# Tuning a minibinder against an ArnR1-like winged helix domain

The target is an ArnR1-like winged helix-turn-helix domain-containing protein from Methanosarcinales.

Target sequence: MRDLIITSNRNYNGDILRKDRSRWEIVQDLLKVTKEEKKVKKTRIMQGAYLDWRNFQRYFVFLLEEGLIENCDSNCYEITKRGEELIRRLDQVDEILNRKV

Starting binder: ESFREVAERLLEALREHASSEEMEELLDLFERNLDEFEEALEEGGGEPFQEFYRDIFEDIIDDLLETGSPEKVRRLAEVFKELREDLFRVIREQ

This is the structural model for those sequences.
Amino acid sequence: MRDLIITSNRNYNGDILRKDRSRWEIVQDLLKVTKEEKKVKKTRIMQGAYLDWRNFQRYFVFLLEEGLIENCDSNCYEITKRGEELIRRLDQVDEILNRKV
Amino acid sequence: ESFREVAERLLEALREHASSEEMEELLDLFERNLDEFEEALEEGGGEPFQEFYRDIFEDIIDDLLETGSPEKVRRLAEVFKELREDLFRVIREQ
């Protein structure tokens, strides 16, 4: 029944939530935070992308396993070349879809 | 609901709003890219992040549908091909 309606659109209580971001935008934000802050701790990446722990954990595992970010030392993460390439593509998507603002 | 089913519904909605042959050609190109994406997912044998990739592309498609612009569809279709290759490393052959 997919009545998870929550969805789709906005709504009054729970809006679309917090309105925000499509999941590709979340990946974009996570990668940008990691790129801008050298040798960044895991929780700092989460905070910089405004995610709660549960959602963050899923994205973080994805980023590591796909080689978009890598562990540099104990509790230290940084972006990889592949992560930087993905940022450029997501920026192109962003410009096409959301850009006018 | 599988990624193919979602993509087919979205493509059908776009075709119902298509207003020109150019738009229909762009939708065919987009559908082809989605078919290649789905094949890559099936060949990956359940890649552990298959759902994650699907979610990302669903959101891109949803956002594209909100625009309705043939120019944006064409530009995004070109970026989508490269994005797919960057994300999935889907083959470089066959």

Every structure and binding effect here was predicted by computer, not measured.

## The target's Trp24 and Arg82–Arg89 surfaces

Round 1 tried I60M+D63L+L87Q. The binder's Ile60 lay against target Trp24, Asp63 hydrogen-bonded to target Ser22 and Trp24, and Leu87 met target Arg82 and Leu86. The variant was predicted to engage the target less strongly than the starting design did. No reliable pose emerged, though leucine could not have kept aspartate's side-chain hydrogen bonds.

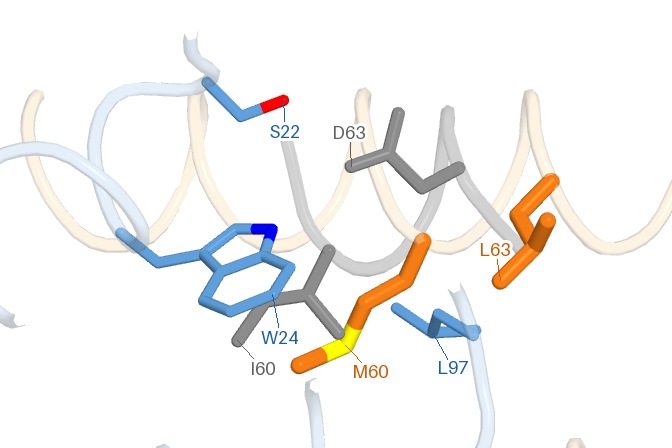
D63L and I60M laid onto the earlier pose by target Ser22, Trp24 and Leu97, with old side chains gray, new ones orange and target residues blue. The close-ups each come from a single predicted structure, whose polar contacts are dashed; the description keeps to bonds found in a majority of the models.

Round 2 made L87P+F88Y, replacing the same leucine and a phenylalanine that grazed target Arg82. The pair likely disfavored complex formation heavily. Its placement was uncertain, but proline may have disrupted binder helix 4.

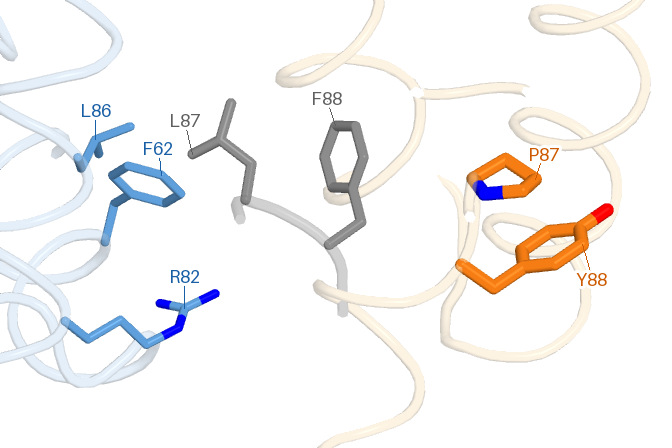
L87P and F88Y laid onto the earlier pose near target Phe62, Arg82 and Leu86.

Round 3 combined D59N+L87M. Besides Leu87, this changed binder Asp59, which touched target Ser22 and formed a salt bridge and hydrogen bond with target Arg23. Modelled binding fell steeply, with no dependable pose. Losing the charge was one possible cause, although every variant that replaced Leu87 fared worse.

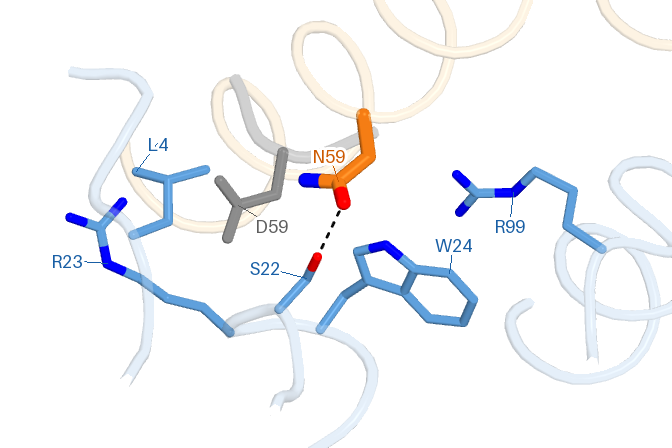
D59N with target Ser22, Arg23, Trp24 and Arg99.

Round 4 tested E82Q+V90A. Binder Glu82 had a salt bridge to target Arg89, while Val90 had no consistent contact. The variant was predicted to engage the target far more strongly and became the best design so far. Gln82 stayed against target Arg89 and hydrogen-bonded to Gln92, and Ala90 met target Arg82. The pose shifted, parting binder Phe52 from target Tyr59 and binder Tyr53 from target Phe62. The small alanine may have let the helix settle differently, but neither mutation was tested alone.

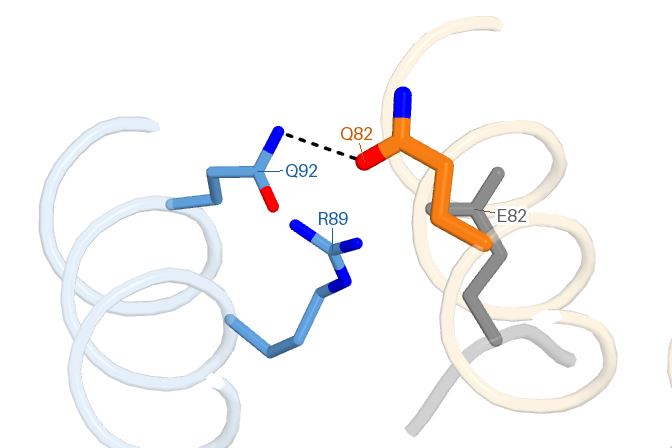
E82Q beside target Arg89 and Gln92.

Round 5 added D63N+D86E. Binder Asp63 now only brushed target Leu97, and Asp86 paired with target Arg89 near the like-charged Glu85. These mutations likely favored complex formation, and both were kept. Asn63 rested on Leu97 and hydrogen-bonded to its backbone, plausibly because an amide can donate a bond that a carboxylate cannot. The longer Glu86 kept the salt bridge and lay against both Glu85 and Arg89. The pose moved again, and binder Gln82 lost its bond to target Gln92.

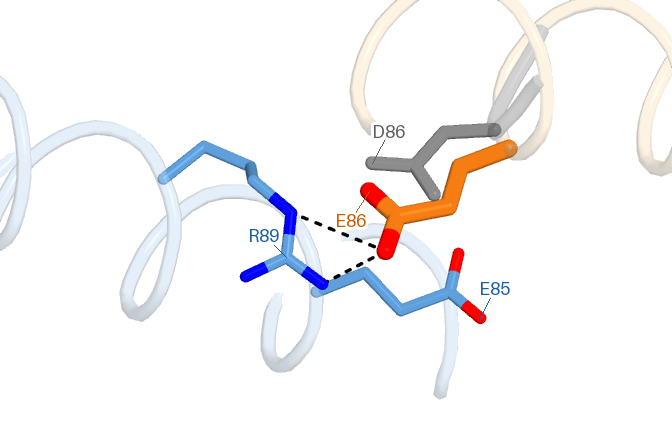
D86E beside target Glu85 and Arg89.

## Binder helix 3 and the target's Trp24–Phe62 patch

Round 6 tried P48D+D55T+N63F. Binder Pro48 touched target Phe62, Asp55 formed a salt bridge with target Arg23, and Asn63 held the target's Leu97 backbone. Predicted binding dropped far below that of the best design so far. There was no trustworthy pose, but threonine and phenylalanine could not have preserved those polar interactions.

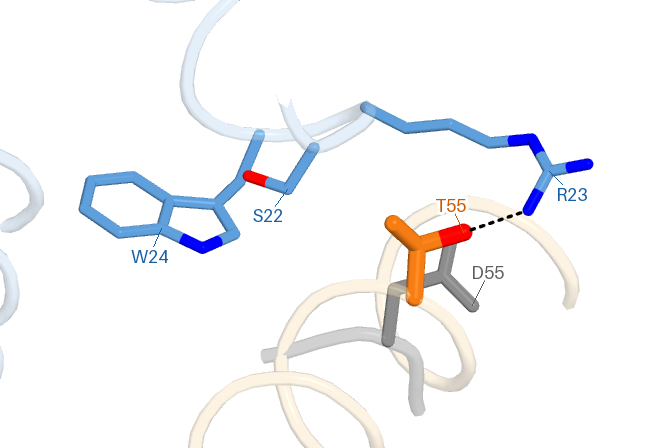
D55T near target Ser22, Arg23 and Trp24.

Round 7 made F52V+K72R. By now, binder Phe52 sat among target Trp24, Val27, Phe62, Leu86 and Leu90, while Lys72 leaned on target Ile96. The variant was predicted to engage the target much less strongly and could not be placed reliably. Valine was probably too small for that hydrophobic pocket, though Arg72 may have contributed.

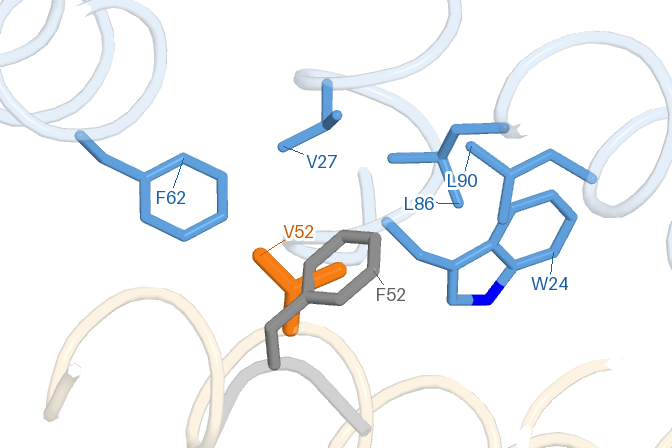
F52V among target Trp24, Val27, Phe62, Leu86 and Leu90.

Round 8 paired F52M+Q82R, changing that pocket residue and the glutamine then hydrogen-bonded to target Arg89. The pair likely disfavored complex formation. Met52 reached only Trp24 and Val27 in the pocket, and binder Arg82 put a positive charge beside target Arg89. Looser packing or repulsion could have been responsible.

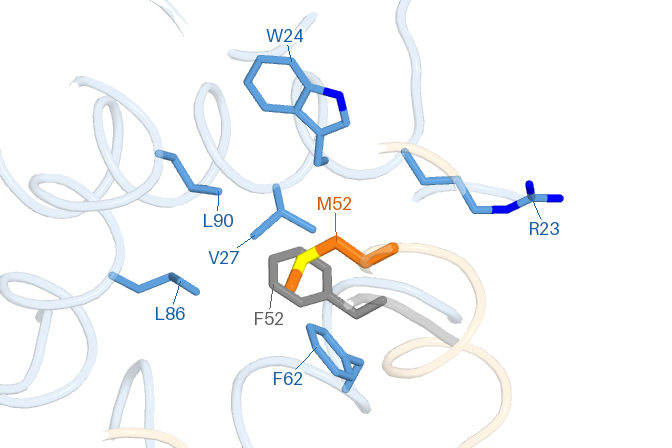
F52M with target Trp24, Val27, Phe62, Leu86 and Leu90.

Round 9 tested S2T+P48G. Binder Ser2 had no lasting target contact, and Pro48 rested on target Phe62. Modelled binding moved neither up nor down, so neither mutation was kept. Gly48 only skimmed target Phe62 and Glu66, while binder Phe49 picked up target Leu68. The proline's contact seemed dispensable.

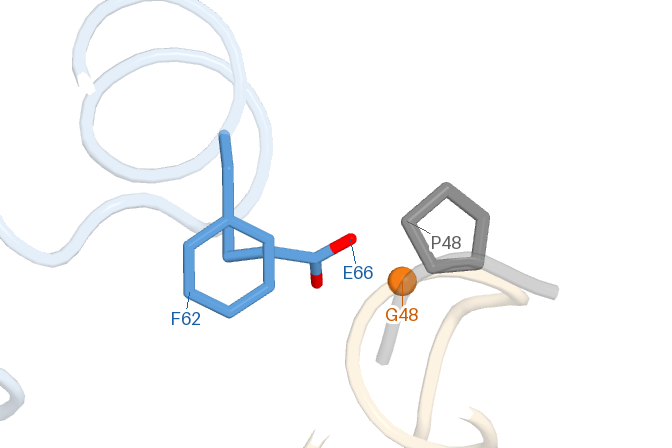
P48G near target Phe62 and Glu66.

Round 10 combined E51D+F52M+I60V. Binder Glu51 had a salt bridge to target Arg23, Phe52 filled the pocket, and Ile60 touched target Leu97. The variant was predicted to engage the target about as strongly as the best design so far did, and was set aside. Asp51 and Val60 preserved those contacts, and Met52 reached target Trp24, Val27 and Leu86. Methionine was thus tolerable here, which pointed toward Q82R in round 8 without proving it.

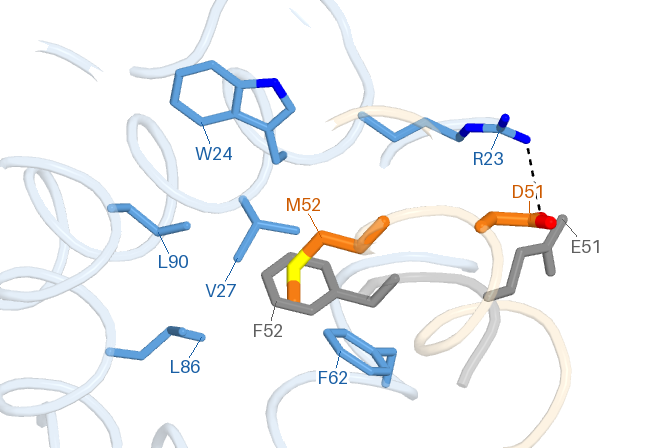
F52M and E51D with target Arg23, Trp24, Val27 and Leu86.

Round 11 tried P48G+I56L+F88L. Binder Pro48 touched target Phe62, Ile56 touched target Trp24, and Phe88 had no regular partner. The trio likely favored complex formation and was carried forward. Leu56 contacted target Leu90 as well as Trp24, while Gly48 made only glancing contact and Leu88 no consistent one. Since P48G had appeared neutral alongside S2T, leucine's fit in the hydrophobic patch was the most plausible explanation, though it was not isolated.

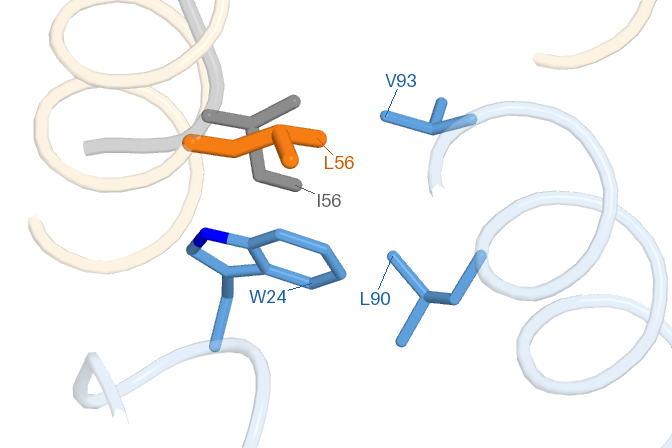
I56L with target Trp24, Leu90 and Val93.

## The target helix from Arg82 to Ile96

Round 12 made E86K+A90F. Binder Glu86 held its salt bridge to target Arg89, and Ala90 sat against target Arg82. Predicted binding moved sharply downward. Lys86 touched target Glu85 but lost Arg89, Phe90 still met Arg82, and binder Leu56 lost target Leu90. Charge reversal probably hurt, and the bulky ring may also have hindered close seating.

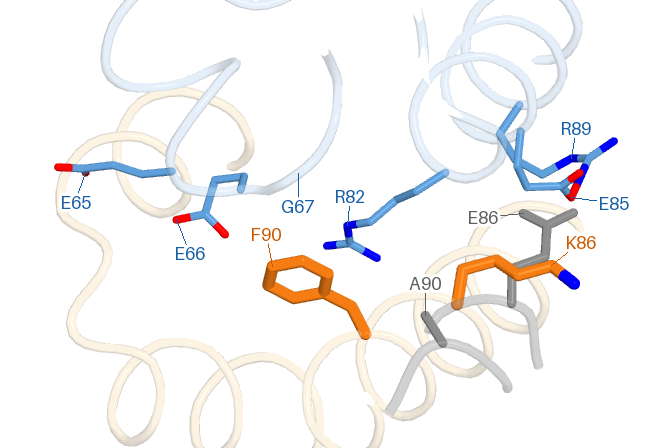
E86K and A90F with target Arg82, Glu85 and Arg89.

Round 13 tested E47N+L83K. Binder Glu47 grazed target Glu66, and Leu83 lay along target Arg89. The variant was predicted to engage the target far less strongly. Asn47 had no persistent contact, and Lys83 hardly reached Arg89. Binder Leu56, Asp59 and Gln82 also lost their contacts with target Leu90, Arg99 and Arg89, respectively. Swapping a hydrophobe for a positive charge beside arginine may have loosened the wider interface.

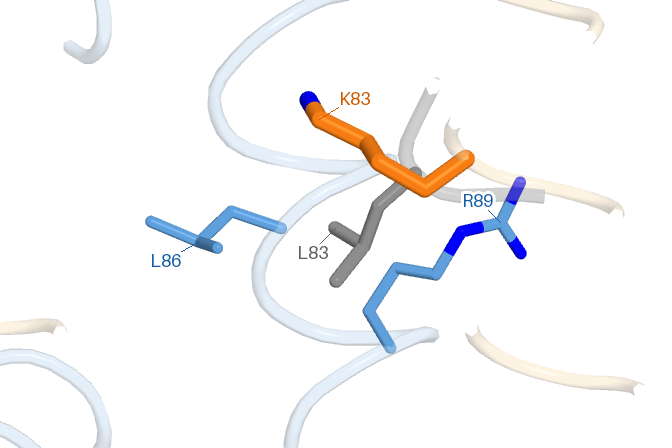
L83K near target Leu86 and Arg89.

Round 14 paired Y53R+K72F. Binder Tyr53 lightly touched target Leu86, and Lys72 leaned on target Ile96. The pair likely disfavored complex formation strongly and gave no convincing pose. The old contacts did little to explain so large a drop.

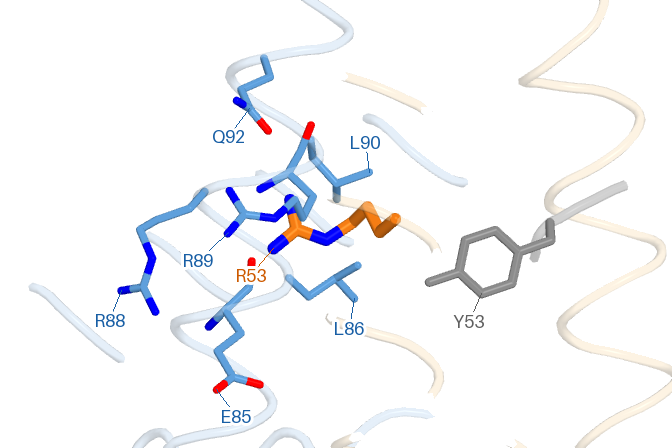
Y53R laid onto the earlier pose near target Leu86, Arg89 and Leu90.

Round 15 tried E47P+R75K. Binder Glu47 skimmed target Glu66, and Arg75 rested on target Ile96. Modelled binding stayed about level, and the best design so far was retained. Both contacts survived, presumably because lysine also offers Ile96 a long aliphatic stem and position 47 contributed little.

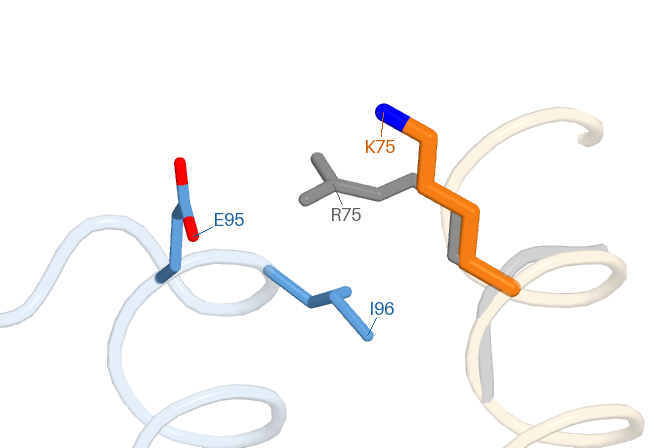
R75K beside target Glu95 and Ile96.

## Around target Phe62, Glu66 and Val93

Round 16 combined G46H+G48H+F52I. Both binder glycines brushed target Glu66, Gly48 also brushed target Phe62, and Phe52 occupied the pocket. The variant was predicted to engage the target less strongly. His46 hydrogen-bonded to Glu66 and His48 met Phe62, but Ile52, while gaining target Arg23, lost target Leu86 and Leu90. The gains at the rim may not have repaid a less completely filled pocket.

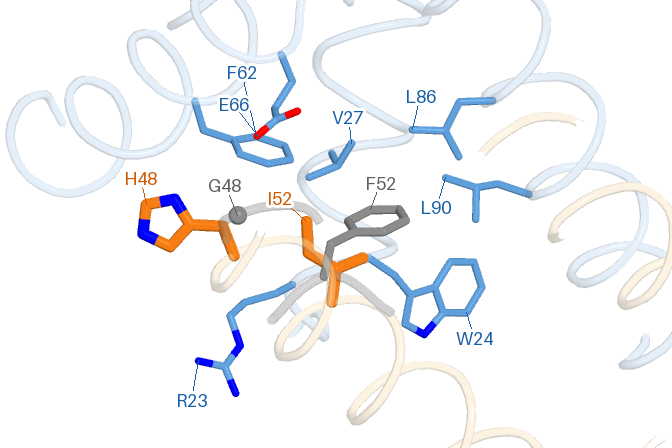
F52I and G48H with target Trp24, Phe62, Glu66, Leu86 and Leu90.

Round 17 made E47Y+I60L+V79G. Binder Glu47 grazed target Glu66, Ile60 touched target Val93, and Val79 lay against target Arg89 and Gln92. The set likely disfavored complex formation severely, and its pose was unresolved. Glycine was a reasonable suspect, since it removes a side chain and tends to destabilize helices.

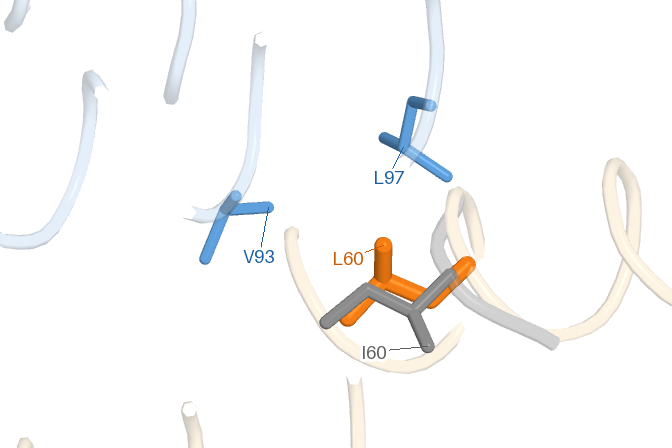
I60L near target Val93 and Leu97.

## What this target wants from a binder

The overall best was the round 11 design, carrying P48G+I56L+D63N+E82Q+D86E+F88L+V90A. It had a confidently modelled interface and was predicted to bind far better than the start.

Final binder: ESFREVAERLLEALREHASSEEMEELLDLFERNLDEFEEALEEGGGEGFQEFYRDLFEDIIDNLLETGSPEKVRRLAEVFKQLREELLRAIREQ

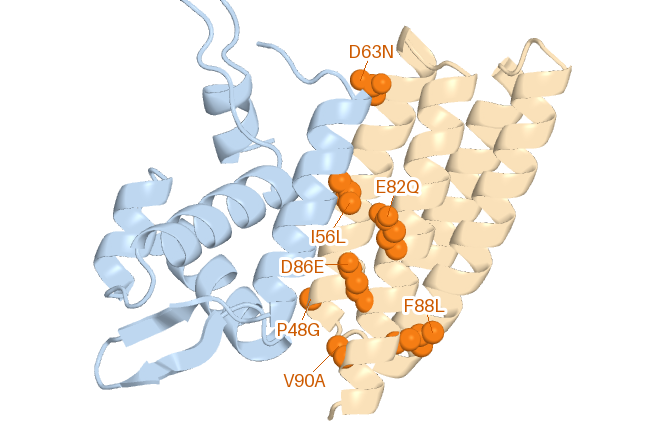
The final complex, with the target pale blue, the binder pale orange and side chains that differ from the start as orange spheres.

The predictions favor a hydrophobic center on binder helix 3. Phe52 filled the target's Trp24, Val27, Phe62, Leu86 and Leu90 pocket, flanked by Leu56 on target Trp24 and Leu90, Phe49 on target Phe62 and Leu68, and Ile60 on target Val93. Methionine could stand in at 52 in one combination, whereas variants with valine or isoleucine there fared worse.

Around that center, they favor polar binder residues: Asp55 by target Arg23, Asp59 by target Ser22, Trp24 and Arg99, and Asn63 at the target's Leu97 backbone.

On binder helix 4, they favor surrounding target Arg89 with hydrophobic Val79 and Leu83, neutral Gln82 and acidic Glu86, with a small Ala90 against target Arg82 and the long side chains of Lys72, Arg75 and Leu76 over target Ile96. They argue against positive charge at binder positions 82, 83 or 86, and against proline or glycine within this helix, though each of those lessons came from mutations made in combination.